# Designing an antibody against a Legionellaceae endospore appendages core domain-containing protein

The target was an endospore appendages core domain-containing protein from Legionellaceae.

Target sequence: MMKQLNILFLTISMLFTAHQAQAMNLDLAPKGDKVLTNNTMWTIHATCHIHASSAKKTIKIHGVKNNSQVNGKSLNAGQTTSMTVYAEKTVQVTAEPGAQVSIMNLSNEAVQAVCST

Starting antibody Fv, numbered sequentially along each chain: VH: QVQLVQSGAEVKKPGASVKVSCKASGYISTTYNFNWVRQAPGQGLEWMGWIVPATGATNYAQKVQGRVTMTADTSTSTAYMDLRSLRSDDTAVYYCAREEIIFPGGEPYEEWVWGQGTTVTVSS VL: DIVMTQTPLSLSVTPGQPASISCKSSQSLYEEDFPEQLYWYLQKPGQPPQLLIYEVSNRASGVPDRFSGSGSGTDFTLKISRVEAEDVGIYYCMQADSDTYTFGQGTKVEIK

The predicted pose of the binder on its target:
């Protein structure tokens, strides 16, 4: 009886640990840019929280490879948009395997995004 | 400032092919598109397609799909547009344009930098 | 493909008078959280196009404030408050909202 309960506890614990979101920091210096790639073999679904001053800032997002979405807007290869970001804004990101985007901070202030799946 | 210099004028017969080049001066990002736009005599601007140099990804306008191939050589910062099975209504000035970020002192924005254009004449 | 329809296709304007050009898209360019990807260009005779207005209403660097853009969704307007001789040319709207780009047919502006 005790060994069966211990097995169930370990199984449940491993399932919760396997599904735990990983936090990732994206730091964009003023006027800075980065290229981000989904190097995994599966689609990433991430929620990103913006850390910045309360003033609104513009970022540019350009699709480079494969398919991505940002707040439901498609950013496949060759597609571009801008987005206003500010403190406490959340951004939903979907990136297919091998998807690549270029992100540029058009503002004069640093922008950080903390993303988790 | 990036400048785009295109290859010279071409005269072609129907059924031939033409390949127009577009060379960017200075450093360019390989992730931003090269676009190709044509303009027939007395007509409006017609977008033909884009290429992402870093990946070779392309998208073509429906009207030229199947007849056009766009390529880029990132080592020379040069884009190419190859149009096949030419018809007389392909007579036009062909422009390349590149997406660039402009830093004017205020808020930056995206602006296309245009080449000088290449005249292609298709006549029998 | 998104079709962009400009009206009128031609304008003759007395110097110093206003001009207005309409651009209508076959589907909405509006999307929450994103600026509408609608651009205005001027092509002067013998030149490549030059950007006037980006994202509906923002003037490109060096563009005089007599040029203004407005609109949303499917309906967009370029206004020139006081037309000058240097404003002669063909005006195009362009959408960059989809994976294809499309231009309007153009509006030729002439001085009368």
């Amino acid at each position: 009886m005790m060994k069966q309960l211990n097995i169930l506890f370990l199984t449940i614990s491993m399932l919760f640990t396997a599904h735990q979101a990983q936090a990732m920091n994206l730091d964009l210096a003023p006027k800075g840019d980065k290229v981000l790639t989904n190097n995994t073999m599966w689609t990433i679904h991430a929620t990103c929280h913006i850390h910045a001053s309360s003033a609104k800032k513009t970022i540019k997002i350009h699709g480079v490879k494969n398919n991505s979405q940002v707040n439901g807007k498609s950013l496949n290869a060759g597609q571009t948009t801008s987005m206003t970001v500010y403190a406490e804004k959340t951004v939903q990101v979907t990136a297919e395997p091998g998807a690549q985007v270029s992100i540029m901070n058009l503002s004069n202030e640093a922008v950080q995004a903390v993303c988790s799946t | 400032q990036v400048q785009l210099v295109q290859s010279g004028a071409e005269v072609k017969k129907p059924g031939a092919s033409v390949k127009v080049s577009c060379k960017a001066s200075g450093y360019i990002s390989t992730t931003y598109n090269f676009n190709w736009v044509r303009q027939a005599p007395g007509q409006g601007l017609e977008w033909m397609g884009w290429i992402v140099p870093a990946t070779g990804a392309t998208n073509y306008a429906q009207k030229v799909q199947g007849r056009v191939t766009m390529t880029a050589d990132t080592s020379t910062s040069t884009a190419y547009m190859d149009l096949r099975s030419l018809r007389s209504d392909d007579t036009a000035v062909y422009y390349c344009a590149r997406e660039e970020i402009i830093f004017p002192g205020g808020e930056p924005y995206e602006e296309w930098v245009w080449g000088q254009g290449t005249t292609v004449t298709v006549s029998s | 493909d998104i079709v962009m329809t400009q009206t009128p296709l031609s304008l003759s304007v007395t110097p110093g008078q206003p001009a207005s050009i309409s651009c209508k898209s076959s589907q909405s360019l509006y999307e929450e959280d994103f600026p509408e990807q609608l651009y205005w260009y001027l092509q002067k005779p013998g030149q490549p196009p030059q950007l006037l207005i980006y994202e509906v209403s923002n003037r490109a660097s060096g563009v005089p404030d007599r040029f203004s853009g407005s609109g949303s969704g499917t309906d967009f307007t370029l206004k020139i408050s006081r037309v000058e001789a240097e404003d002669v040319g063909i005006y195009y709207c362009m959408q960059a909202d989809s994976d294809t780009y499309t231009f309007g047919q153009g509006t030729k502006v002439e001085i009368k």

Every structure and every effect on binding described here was predicted by computation rather than measured.

## The heavy-chain CDR-H3 and CDR-H2 loops

The first candidate carried heavy-chain E107Q, and predicted affinity was essentially unchanged. In CDR-H3, the glutamate had hydrogen-bonded to target T58, whereas the neutral glutamine only grazed target T58 and L106. Elsewhere, light-chain Y101 gained a hydrogen bond to the backbone of target G78. The lost bond was apparently either minor or compensated, and the starting design remained the current lead.

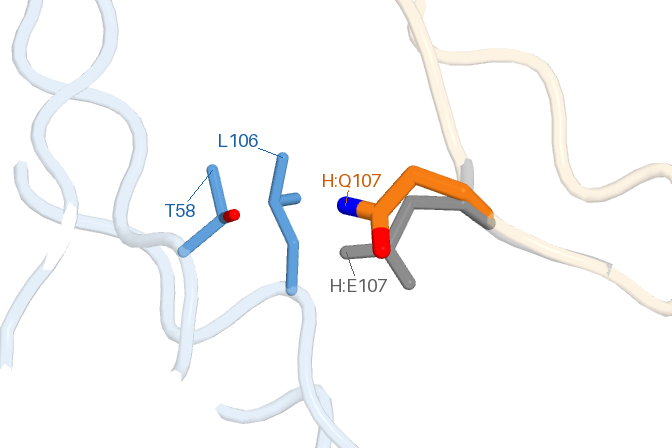
Heavy-chain E107Q, with the old binder laid onto the new pose, the old side chain in gray, the new one in orange and target T58 and L106 in blue. Here and below, any dashes link polar atoms that lie close in one sampled model; the text follows the consensus of the predictions, so the two can differ.

Heavy-chain A54V, in CDR-H2, left computed binding about level. The alanine had made no consistent contact, and the larger valine only just reached target V64, probably burying too little surface to matter. The edit was not kept.

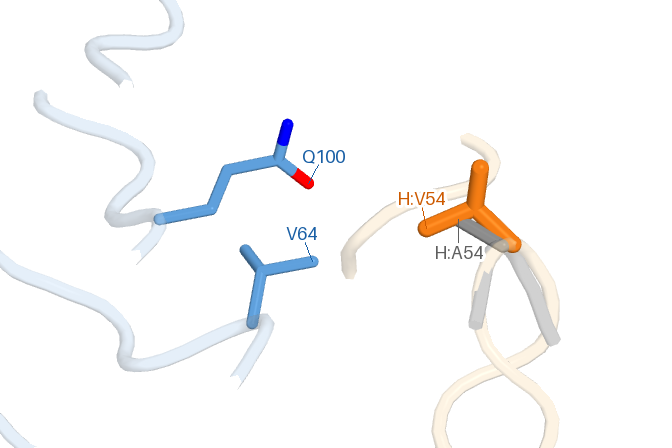
Heavy-chain A54V beside target V64 and Q100.

Heavy-chain W50H, in the same loop, was predicted to improve binding. The tryptophan had rested against target A77 and G78, while the smaller histidine touched only G78. New hydrogen bonds appeared, however: heavy-chain N59 reached the backbone of target A77, light-chain Y101 reached that of target G78, and the backbone of light-chain D97 bonded to target Q79. Removing bulk may have let this stretch of the target settle against its polar partners. This candidate became the current lead.

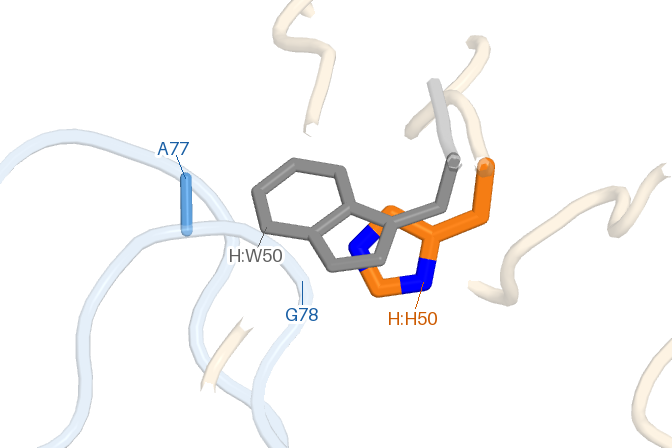
Heavy-chain W50H beside target A77 and G78.

With heavy-chain V52I, also in CDR-H2, predicted affinity decreased. The isoleucine preserved the valine's contact with target V64 and added one with target A77, so the contacts alone did not explain the loss. Possibly the site had little room for an extra carbon. Valine was retained.

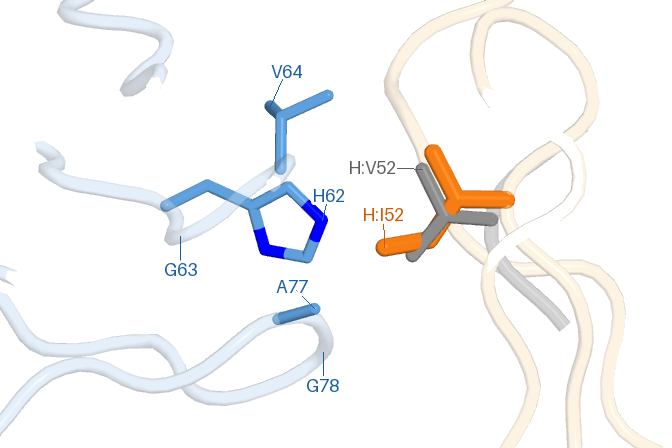
Heavy-chain V52I among target H62, G63, V64, A77 and G78.

## The light-chain loops and their heavy-chain partners

The next candidate combined heavy-chain I101L in CDR-H3 with light-chain F34L in CDR-L1, and computed binding went down sharply. Heavy-chain L101 still met target M104 and L106 but lost K60, while heavy-chain Y32 gained contact with target M104. The light-chain phenylalanine had spanned target V70, N71, K73, T81 and M83, of which leucine reached only K73. Losing that broad aromatic surface was a plausible cause, although the edits were not tested separately. Both were discarded.

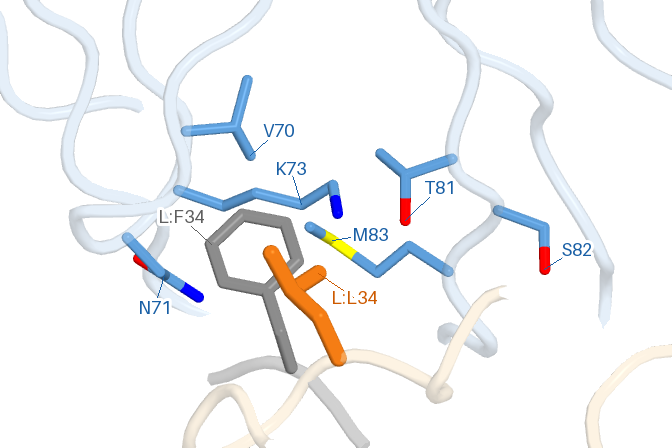
Light-chain F34L with target V70, N71, K73, T81, S82 and M83.

Light-chain E31Y in CDR-L1 and light-chain D99E in CDR-L3 were together predicted to stabilize the complex. The tyrosine lay against target K73, as the glutamate had in the current lead; an aromatic ring can suit the long hydrocarbon stem of a lysine. Light-chain E99 kept the aspartate's contact with target Q79 and, being a methylene longer, also reached target N76 with a hydrogen bond. Either edit could have supplied the gain, and both were carried forward.

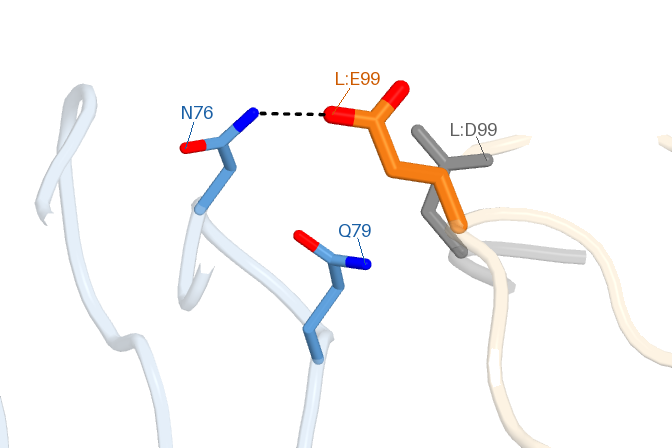
Light-chain D99E beside target N76 and Q79.

Pairing heavy-chain T31I in CDR-H1 with light-chain Y31D greatly decreased predicted affinity. The isoleucine stayed against target V64 and bonded through its backbone to target H62, but gave up the threonine's packing and hydrogen bond with target S102. The light-chain aspartate still touched target K73, yet formed no salt bridge despite its opposite charge. Heavy-chain F103 also parted from target M104, and light-chain F34 from target N71. The loss could not be assigned to one edit, and neither was kept.

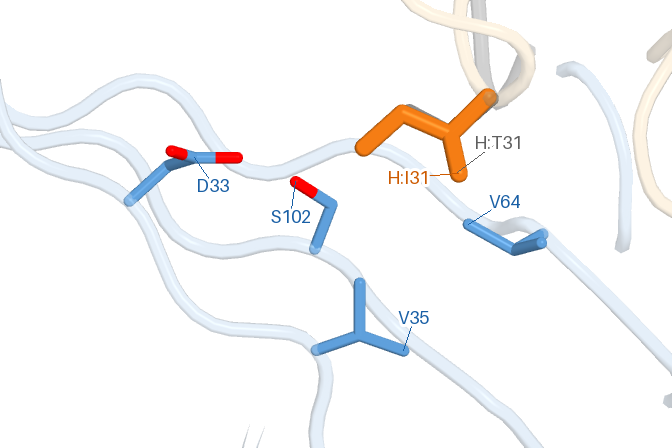
Heavy-chain T31I with target D33, V35, V64 and S102.

Heavy-chain E99M in CDR-H3, together with light-chain Y31H, was predicted to impair binding severely. Beforehand, the heavy-chain glutamate had only brushed target H62 and T80, and the light-chain tyrosine had leaned on target K73. The edited antibody could not be placed reliably on the target, so there were no trustworthy new contacts to explain the result. The current lead stood.

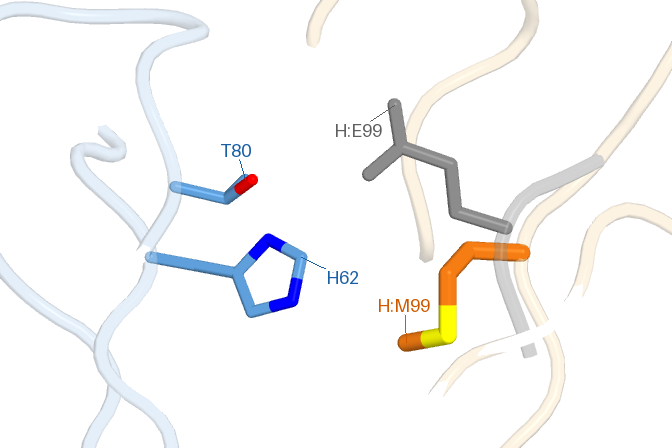
Heavy-chain E99M laid onto the earlier design's pose, near target H62 and T80.

Computed binding went down with heavy-chain N33T in CDR-H1 and heavy-chain P108R in CDR-H3. The threonine still touched target G78 but lacked the asparagine's hydrogen bond to its backbone. The arginine kept the proline's contact with target L106, added target K31 and hydrogen-bonded with the backbone of each, while heavy-chain E107 met target S107. Against these gains, heavy-chain T55 lost target K65, heavy-chain F103 lost target M104, and light-chain D33 lost its bond to target N71. Those losses, perhaps with a loop loosened by removing proline, seemed to outweigh the additions. The pair was dropped.

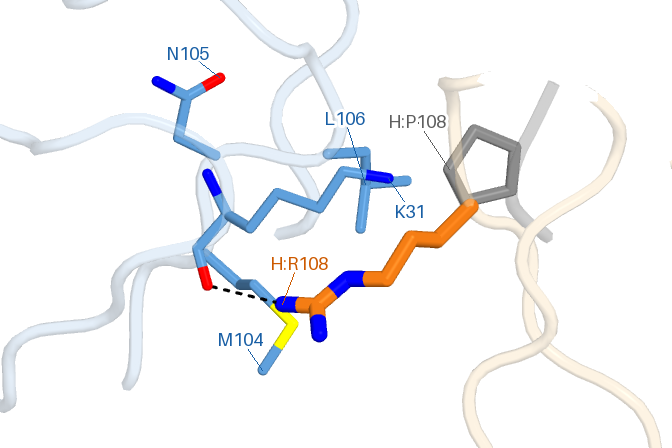
Heavy-chain P108R with target K31, M104, N105 and L106.

Light-chain F34Y, made alone, was predicted to destabilize the complex markedly. The tyrosine retained target K73, T81 and M83 and hydrogen-bonded to the backbone of target V70, but no longer nestled against V70 or N71. Light-chain D33 exchanged its bond to target N71 for a salt bridge with target K89, and heavy-chain I101 lost target L106. The added hydroxyl may have shifted the ring and been costly to bury in a partly nonpolar site. Phenylalanine stayed.

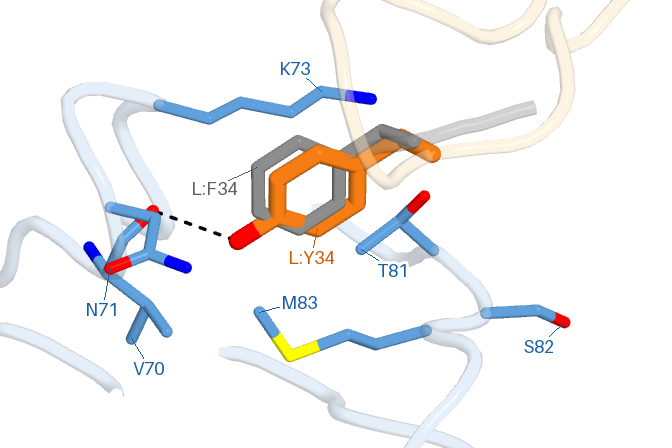
Light-chain F34Y among target V70, N71, K73, T81, S82 and M83.

## The target surface around K60 and M104

When heavy-chain I101Y was combined with light-chain E99W, predicted affinity decreased steeply. The isoleucine had contacted target M104 and L106, whereas the tyrosine lay against target K60 and M104. Heavy-chain Y32 moved from target H62 to M104, heavy-chain F103 lost M104, and heavy-chain E110 lost its packing against target K60, suggesting that the bulky ring disturbed its neighbors. The light-chain tryptophan kept target Q79 but lost the hydrogen bond to target N76. Both edits could have contributed, and both were rejected.

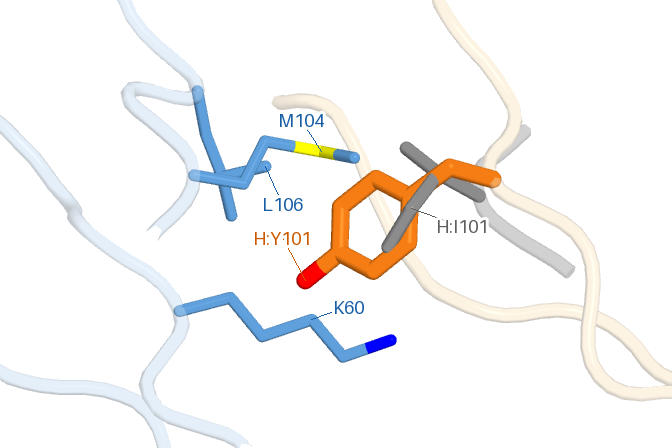
Heavy-chain I101Y beside target K60, M104 and L106.

Heavy-chain Y32G in CDR-H1 and heavy-chain E110Y in CDR-H3 made no appreciable difference to computed binding. Glycine retained only a trace of the old contact with target H62. The new tyrosine lay against target K60 and L106 but could not reproduce the glutamate's salt bridge to K60. Heavy-chain E99 took over that pairing, which may have cushioned the change. Heavy-chain F103 lost target M104, and light-chain Y101 lost its bond to target G78. The current lead was unchanged.

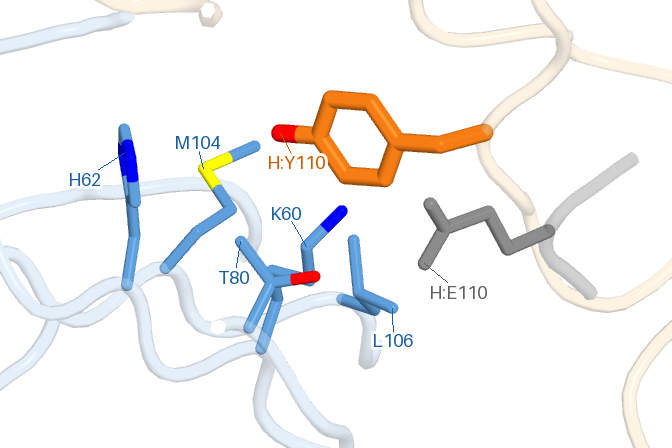
Heavy-chain E110Y with target K60, H62, T80, M104 and L106.

## The target strands bearing V64 and S82

A candidate with heavy-chain T55L in CDR-H2 and heavy-chain E107Y was predicted to impair binding greatly. The threonine had touched target V64 and K65 and hydrogen-bonded to the V64 backbone, while the glutamate had only skimmed target T58. A leucine side chain cannot make such a bond, but the modelled complex was too uncertain to confirm that explanation. Neither edit was retained.

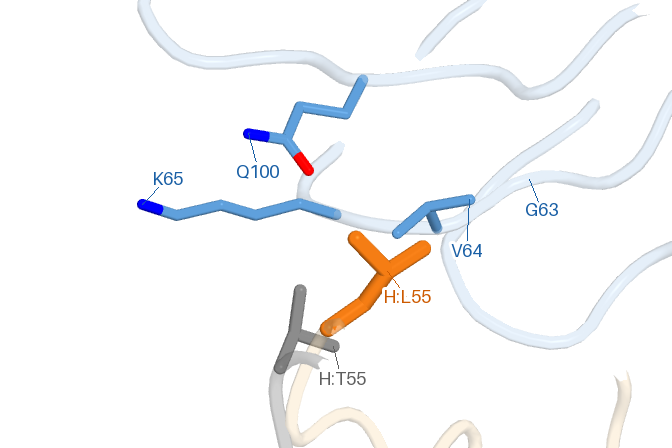
Heavy-chain T55L laid onto the earlier design's pose, near target G63, V64, K65 and Q100.

With heavy-chain T31F and light-chain P35I, the latter in CDR-L1, predicted affinity increased. The phenylalanine gave up the threonine's hydrogen bond to target S102 but still covered target V64 and S102 and extended to the nonpolar V35. The isoleucine stayed against target S82 and added a backbone-to-backbone hydrogen bond with it, plausibly because replacing proline freed an amide NH. Light-chain D33 likewise paired its backbone with that of target T84.

Elsewhere, heavy-chain E99 and P108 gained contacts with target H62 and K31, respectively, while heavy-chain F103 lost target M104 and light-chain F34 lost target N71. Wider nonpolar coverage and backbone pairing could each have helped, and both edits entered the current lead.

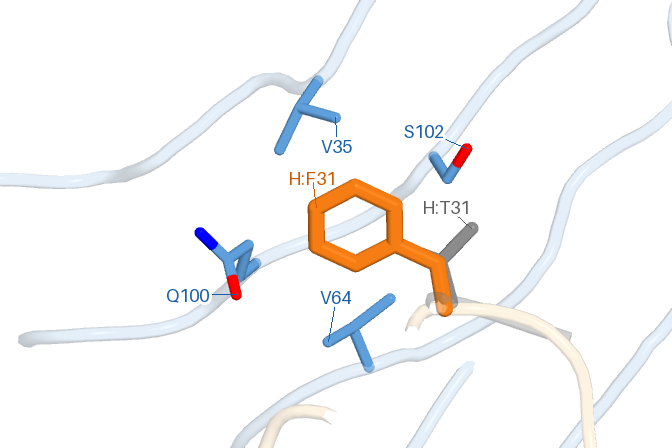
Heavy-chain T31F with target V35, V64, Q100 and S102.

Light-chain F34Y was then combined with light-chain Q37P, also in CDR-L1, and computed binding went down. The tyrosine again traded packing against target V70 for a bond to its backbone. The glutamine had hydrogen-bonded to target K60 and touched target T81, whereas proline made no lasting contact. Heavy-chain E99 also lost target H62, and light-chain Y101 lost its bond to target G78. The result agreed with the earlier tyrosine candidate, but left the proline's own effect unresolved. Both edits were set aside.

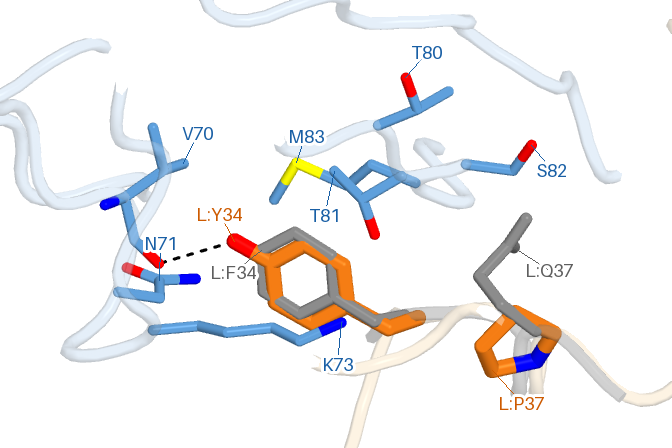
Light-chain F34Y and Q37P with target V70, N71, K73 and T80 through M83.

Heavy-chain V52F with light-chain Q37T was predicted to destabilize the complex severely. The valine had sat against target V64, and the glutamine had engaged target K60 and T81. No dependable arrangement emerged for this candidate. Crowding by phenylalanine would fit the earlier isoleucine result at that position, and threonine may have been too short to reach target K60, but both ideas remained conjecture. The current lead was kept.

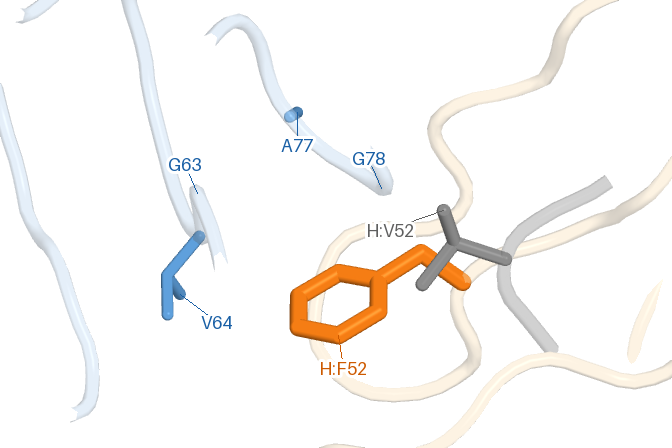
Heavy-chain V52F near target G63, V64, A77 and G78.

## The whole interface

The best design carried heavy-chain T31F and W50H with light-chain E31Y, P35I and D99E. Its predicted binding was far better than that of the starting antibody, and its interface was modelled with confidence.

Final sequence: VH: QVQLVQSGAEVKKPGASVKVSCKASGYISTFYNFNWVRQAPGQGLEWMGHIVPATGATNYAQKVQGRVTMTADTSTSTAYMDLRSLRSDDTAVYYCAREEIIFPGGEPYEEWVWGQGTTVTVSS VL: DIVMTQTPLSLSVTPGQPASISCKSSQSLYYEDFIEQLYWYLQKPGQPPQLLIYEVSNRASGVPDRFSGSGSGTDFTLKISRVEAEDVGIYYCMQADSETYTFGQGTKVEIK

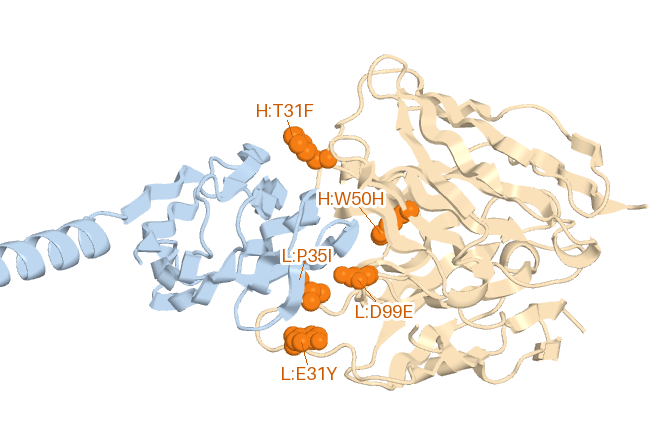
The whole final complex, with the target in pale blue, the antibody in pale orange and side chains that differ from the start as orange spheres.

On the light chain, the predictions favored phenylalanine at position 34, against target V70, K73, T81 and M83. Paired edits also supported a tyrosine at light-chain 31 beside target K73, a residue with a free backbone NH at light-chain 35 beside target S82, and a glutamate at light-chain 99 long enough to reach target N76. Light-chain Q37 and E55 and heavy-chain E110 gave target K60 polar partners, although the last was replaced without evident cost in a candidate where another glutamate took over.

On the heavy chain, the predictions favored compact side chains facing target V64, A77 and G78: histidine at position 50 and valine at 52. Less directly, they supported a nonpolar ring at heavy-chain 31 over target V35 and V64, isoleucine at heavy-chain 101 against target M104, and the hydrogen bonds from heavy-chain N33 and T55 to the target backbone.

The clearest changes to avoid were a hydroxyl on the ring of light-chain F34 and added bulk at heavy-chain V52. Each created a new interaction, yet each lowered predicted affinity.